# Minibinder mutations against a PTS system IIA component

The target is the PTS system N-acetylgalactosamine-specific IIA component from Bacillota.

Target sequence: MFGIMVIGHGNFPSGMKSAIEVIAGKQEKIQYIDFSQTDTATELEKNIKQGIEVFRDEDNILVFADLLSGSPFNTAIMEAMKDQRIKVFYGVNLGMLLEVIVKRGMGASASEIEANASQTGIEQIGMFNPLSIDDEDDEFNS

Starting binder sequence: SMAEIVARVVDMVKSEERRQKLMASIKELIGRLQAQLARSKDPESQLSKEIRDMVEILQAVLAELQAM

The two are predicted to dock like this:
Amino acid sequence: MFGIMVIGHGNFPSGMKSAIEVIAGKQEKIQYIDFSQTDTATELEKNIKQGIEVFRDEDNILVFADLLSGSPFNTAIMEAMKDQRIKVFYGVNLGMLLEVIVKRGMGASASEIEANASQTGIEQIGMFNPLSIDDEDDEFNS
Amino acid sequence: SMAEIVARVVDMVKSEERRQKLMASIKELIGRLQAQLARSKDPESQLSKEIRDMVEILQAVLAELQAM
């Protein structure tokens, strides 16, 4: 198995934890690192490094950041440049995280997840808009 | 610090293949960050500042990798 780390601003990681546990129950080998209003960048860095240390026996660590930029993402990128076990996803959503967790529980490798997880997240994003029915040459008429 | 980050990255690069892959990944990330910065409605926001700071670090790392 590989390690999973969810990082982000405020309670994004603990909020994801709450939702994941309601839907899929408690999970092993997953760390959630909040960046609260009272945390400094140094404290965030310490917390992320401590979370990475939990996975010292894992060959791979997949990090899931809330946004493309910001202190959580930037810290994770810096760690990934120093530790080849670490891969960083950004702009994550709940559907992406759930699929990663389910596939890991079914025996998927980190490499299999790296290849597909971003596409899964994209497929979970959309808008229902009845006005879009008249879009161009879309054959979605039926 | 930037100097410490650059030193650690250079120390980890053990082959020409790893150097090229890392350079490609950094170039792609710089491109995505610059695109996000260009779409920003507020260049003085904390998020825009953090994007510029990360781009600066990545550019310094890339320059060092190119010089190896």

All structures here are computed, and every effect on binding is a prediction drawn from them, not a measurement.

## The target's K82 and Y90

R8, in the binder's first helix, lies against the target's K82. What does reversing its charge with R8E do? Predicted affinity rises sharply. The glutamate keeps the contact and adds a salt bridge to K82, so the gain probably comes from turning repulsion into attraction. This variant becomes the reference, the best design so far, on which the next trial builds.

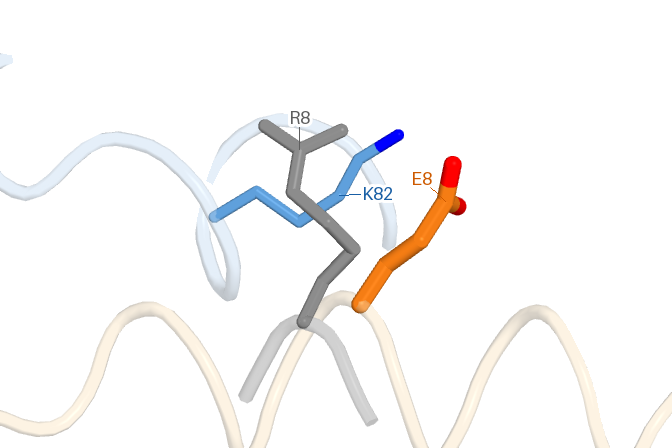
R8E beside the target's K82, with the old side chain in gray, the new one in orange and target residues in blue. Here and below, any dashes link polar atoms that lie close in one sampled model; the discussion ignores those that don't recur across predictions.

In the binder's second helix, R32 hydrogen-bonds to the target's Y90. How does R32A fare? It is predicted to be tolerated, with no real change, and the reference stands. Alanine only grazes the target's L68 and Y90, which suggests that the hydrogen bond contributes little on balance.

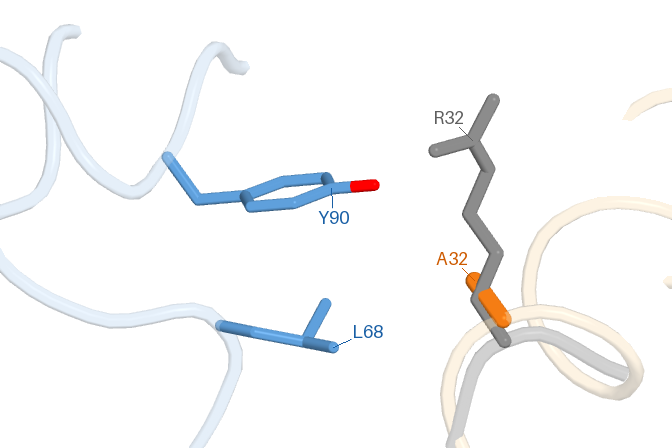
R32A with the target's L68 and Y90.

What if that same partner of Y90 becomes proline, in R32P? This mutation is predicted to stabilize the complex and is carried forward. Proline also hardly reaches L68 and Y90, but elsewhere the binder's R18 gains a hydrogen bond to the target's A80 backbone, and its L22 meets the target's M81. Since alanine brings no benefit, the likely cause is proline's effect on helix shape.

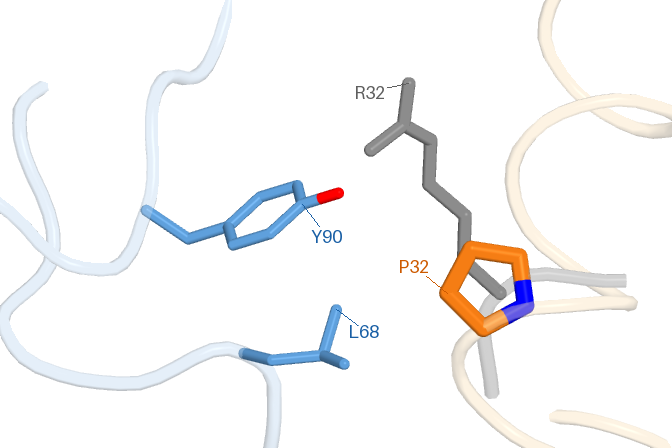
R32P with the target's L68 and Y90.

## The target's L68 and S71

The binder's L33 rests on L68, in a target loop. What follows from L33A? The mutation is expected to reduce affinity greatly and is dropped. Alanine scarcely touches L68. The binder also loses hydrogen bonds from R18 to the target's A80 and from E50 to its S71, while M54 trades the target's M78 for F73. Leucine seems to be a hydrophobic anchor that positions the wider interface.

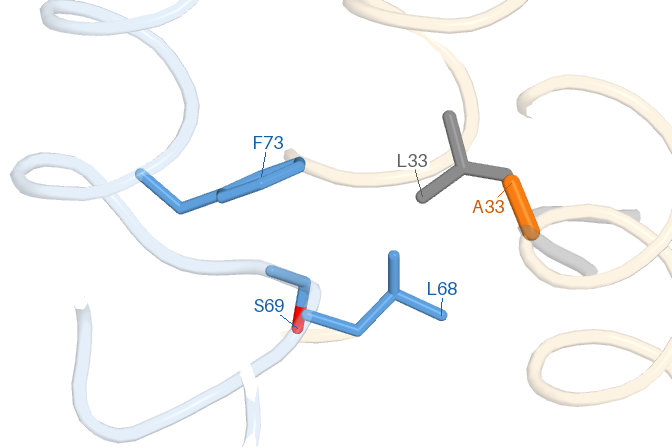
L33A with the target's L68, S69 and F73.

L33D puts a charge at that L68 contact, while E50I replaces a third-helix glutamate that hydrogen-bonds to the backbone and side chain of the target's S71. How does the pair do? It is predicted to be severely damaging and is not kept. No reliable bound arrangement emerges, so contacts cannot explain the result, although both a charge beside leucine and the removal of a polar group could be costly.

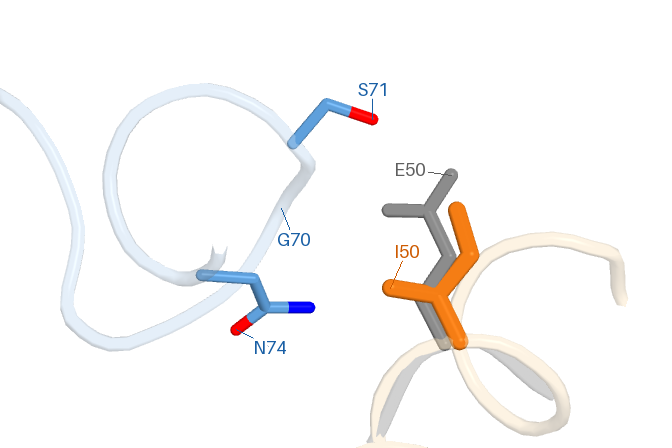
E50I near the target's G70, S71 and N74, with the variant laid onto the reference's pose.

## Across the binder's three helices

In the first helix, I5 touches the target's M78 and M12 touches its K82. What do I5K and M12A do together? They are expected to enhance affinity, and both join the reference. Each new residue keeps its predecessor's partner, and the binder's E8 retains its salt bridge while no longer pressing against K82. These contacts do not explain the gain, and neither mutation can be credited alone.

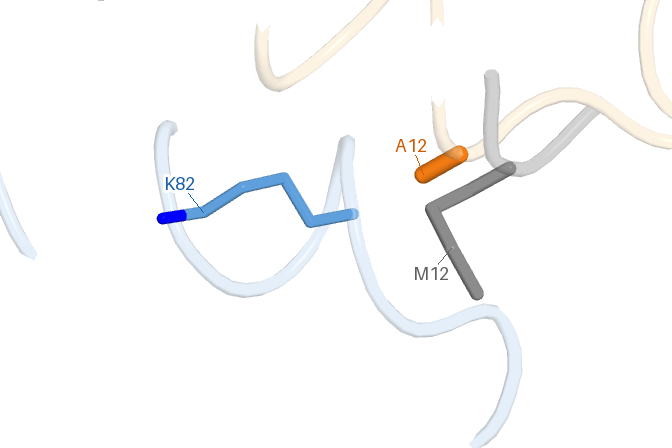
M12A beside the target's K82.

The binder's R18 hydrogen-bonds to the target's backbone at A80 and M81 and leans on its Q84. Where does R18L leave the design? Predicted affinity falls, so arginine stays. Leucine still meets Q84, but its side chain cannot form hydrogen bonds, and a purely hydrophobic group may be a poor match for this polar spot.

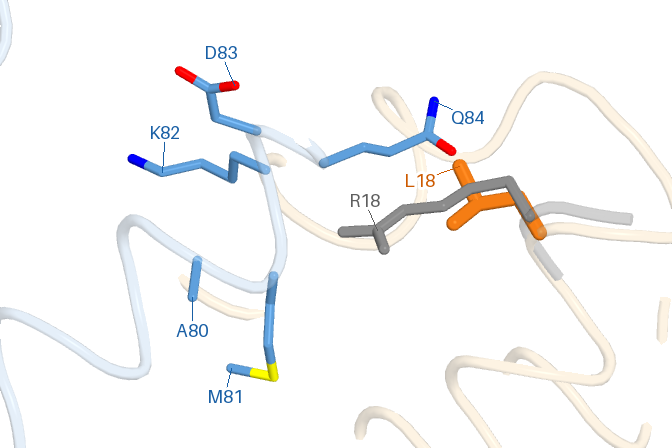
R18L with the target's A80, M81, K82, D83 and Q84.

The binder's E50 sits against the target's G70, hydrogen-bonds to S71 and uses its own backbone to bond to N74. What is the effect of shortening it with E50D? Predicted affinity holds steady, and the reference is unchanged. Aspartate keeps the G70 and N74 contacts but gives up the bonds to S71, which therefore look dispensable here.

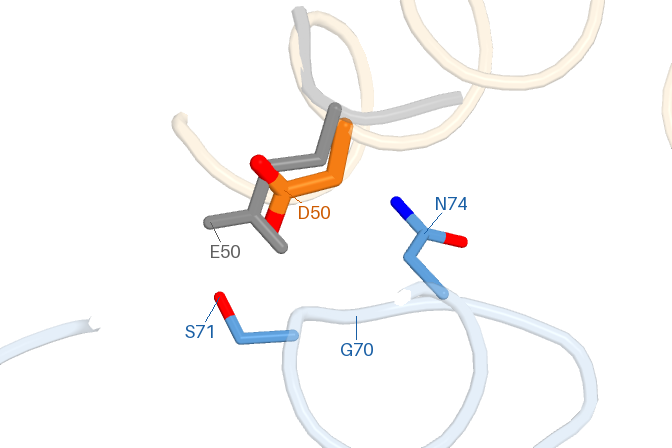
E50D with the target's G70, S71 and N74.

Along the second helix, I26 contacts the target's M81, L29 its F73 and I77, and L33 its L68. How do the hydrophobic exchanges I26M, L29F and L33I fare together? They are predicted to destabilize the complex strongly and are discarded. M26 and I33 keep the old partners, while F29 leaves I77 for Y90. The binder's K5 moves from the target's M78 to a salt bridge with its E45, a like charge that the binder's E8 also approaches. Contacts with the target's A80 and S69 are lost too. The new shapes may shift how the binder sits, though no single mutation can be blamed.

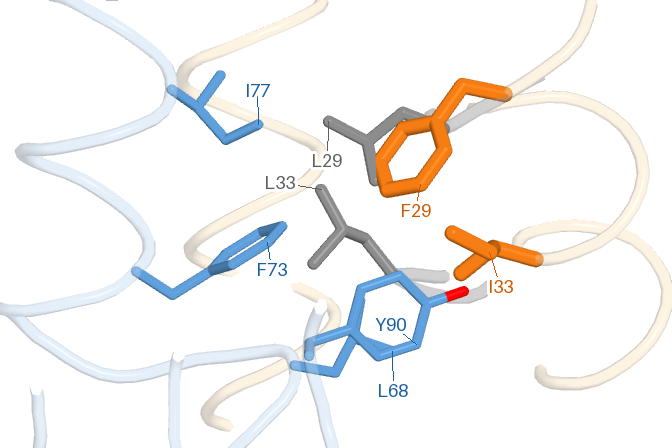
L29F and L33I with the target's L68, F73, I77 and Y90.

M54, in the third helix, lies across the target's N74, I77 and M78. What about M54L? It is predicted to be tolerated without benefit, so methionine remains. Leucine keeps N74 and I77 and reaches F73 in place of M78, while the binder's E50 loses a hydrogen bond to S71. Either side chain apparently covers this largely hydrophobic patch well enough.

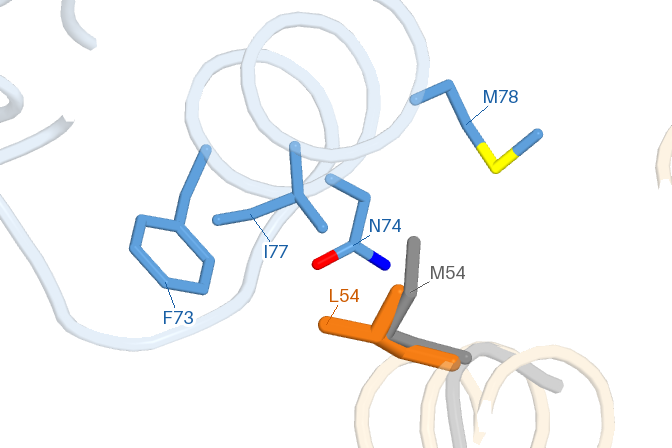
M54L with the target's F73, N74, I77 and M78.

The binder's V9 and I26 both meet the target's M81, while E50 engages its G70, S71 and N74. What happens with V9M, I26Y and E50H? Predicted affinity falls steeply, and the reference stays. The binder cannot be placed with confidence. Crowding around M81 is one possible cause, but it cannot be separated from the loss of the acid at position 50.

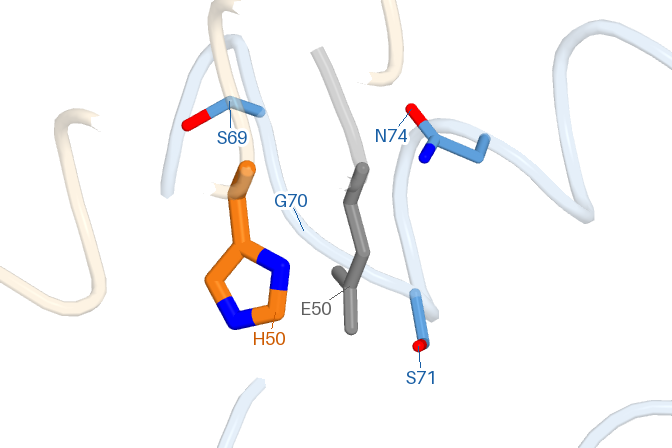
E50H with the target's S69, G70, S71 and N74.

The binder's E8 forms a salt bridge with the target's K82, A12 touches the same lysine, and L33 rests on the target's L68. How does a trial of E8W, A12D and L33F turn out? The set is predicted to be highly damaging and is left behind. Yet W8 spreads over the target's M78, E79 and K82, D12 takes over the salt bridge, and F33 reaches its L68, S69 and F73. Hydrogen bonds to the target's A80 and S71 disappear, so the bulky rings may gain local contact at the expense of overall fit.

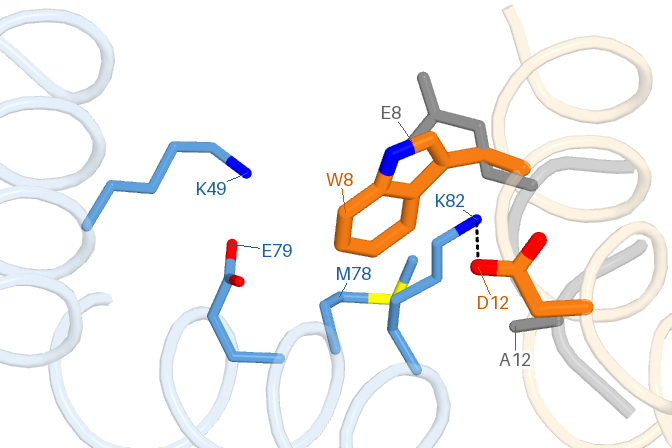
E8W and A12D with the target's K49, M78, E79 and K82.

What does V9W do alone, replacing the valine that touches the target's M81? It is expected to reduce affinity drastically, and valine is retained. No dependable pose is found. Tryptophan may be too large for the space, which would fit the poor result of the combination containing V9M.

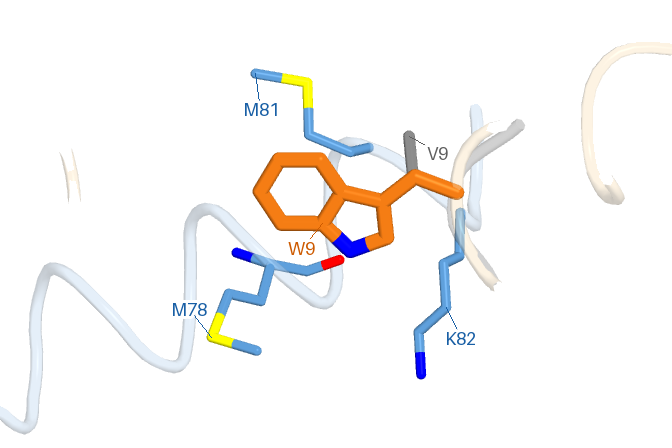
V9W with the target's M78, M81 and K82.

## The target's S69 and the rest of the site

The binder's I51 rests on the target's S69, E50 engages its G70, S71 and N74, and R18 contacts its A80, M81 and Q84. What comes of combining R18Q, E50D and I51G? The trio is predicted to be advantageous and becomes the reference. Q18 keeps only Q84, while D50 holds G70, N74 and the S71 backbone. The backbones of the binder's G51 and L47 now hydrogen-bond to S69, its L33 also reaches S69, and its Q36 bonds to the target's L68 backbone. Removing the side chain at position 51 plausibly lets the target's loop settle closer.

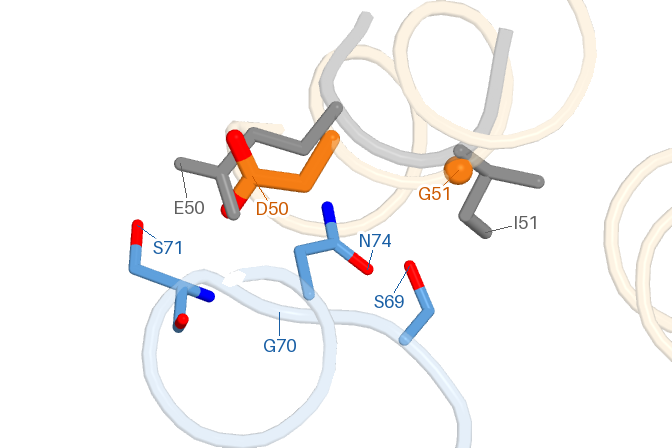
E50D and I51G with the target's S69, G70, S71 and N74.

G51 bonds through its backbone to the target's S69. What if G51I restores the isoleucine and nothing else? The mutation is predicted to destabilize the complex, so glycine stays. Isoleucine touches S69 without the hydrogen bond, and the loop contacts just gained by the binder's L33, Q36 and L47 vanish. This isolates a benefit from glycine, probably the room it leaves for the loop.

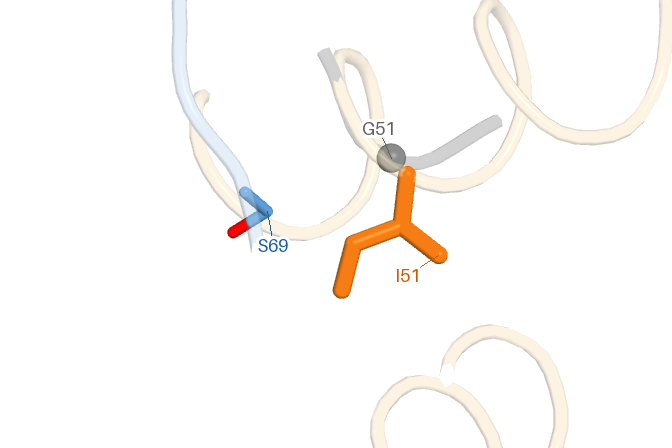
G51I beside the target's S69.

The binder's L47 touches and hydrogen-bonds to the target's S69, and V9 still meets its M81. How do V9W and L47N fare together? Predicted affinity falls a long way, and neither is kept. The binder's placement is too uncertain to read contacts from. V9W could account for the loss, given its earlier result, so the effect of L47N remains unknown.

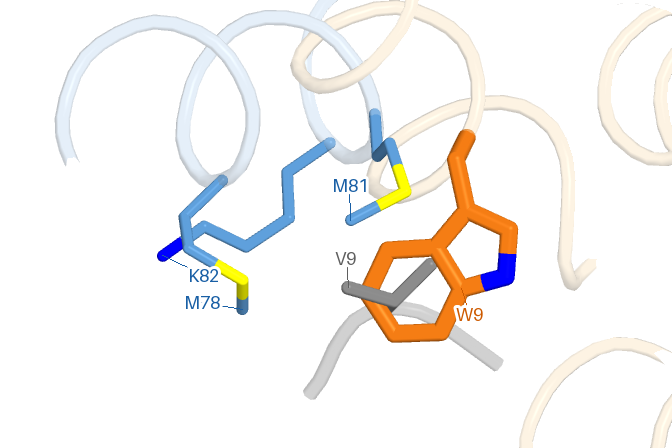
V9W near the target's M78, M81 and K82, with the variant laid onto the reference's pose.

## The whole interface

The best design carries I5K, R8E, M12A, R18Q, R32P, E50D and I51G. Its interface is confidently modelled, and its predicted affinity is far above that of the starting binder.

Final binder sequence: SMAEKVAEVVDAVKSEEQRQKLMASIKELIGPLQAQLARSKDPESQLSKDGRDMVEILQAVLAELQAM

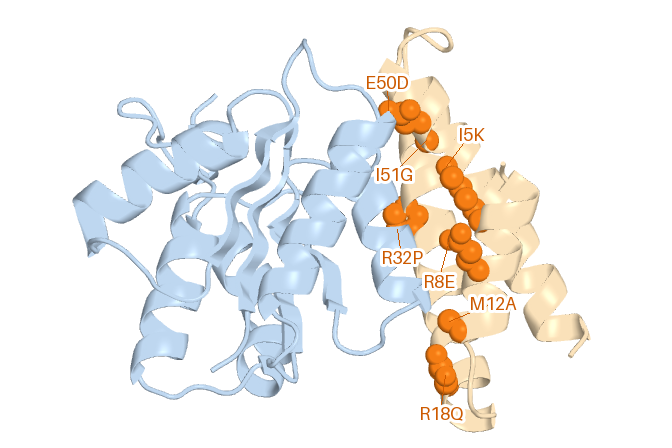
The final complex, with the target in pale blue, the binder in pale orange and the side chains that differ from the start as orange spheres.

The predictions favor a core of moderately sized hydrophobic side chains: the binder's V9, L22, I26 and L58 around the target's M81, L29 on its F73 and I77, I57 on its M78, and L33 on its L68. Methionine or leucine serves at binder position 54. Around this core, they favor glutamate at position 8 facing the target's K82, and glycine at 51, which appears to let the binder's Q36 and L47 hydrogen-bond to the target's loop. Either acidic residue suits position 50, and proline is preferred at 32.

They argue against shrinking L33 to alanine, putting tryptophan at position 9, or using leucine at 18, where the better designs keep a polar residue. Every combination that adds aromatic bulk also fares badly, even when it makes new contacts, so the modelled site seems to reward close fit more than size.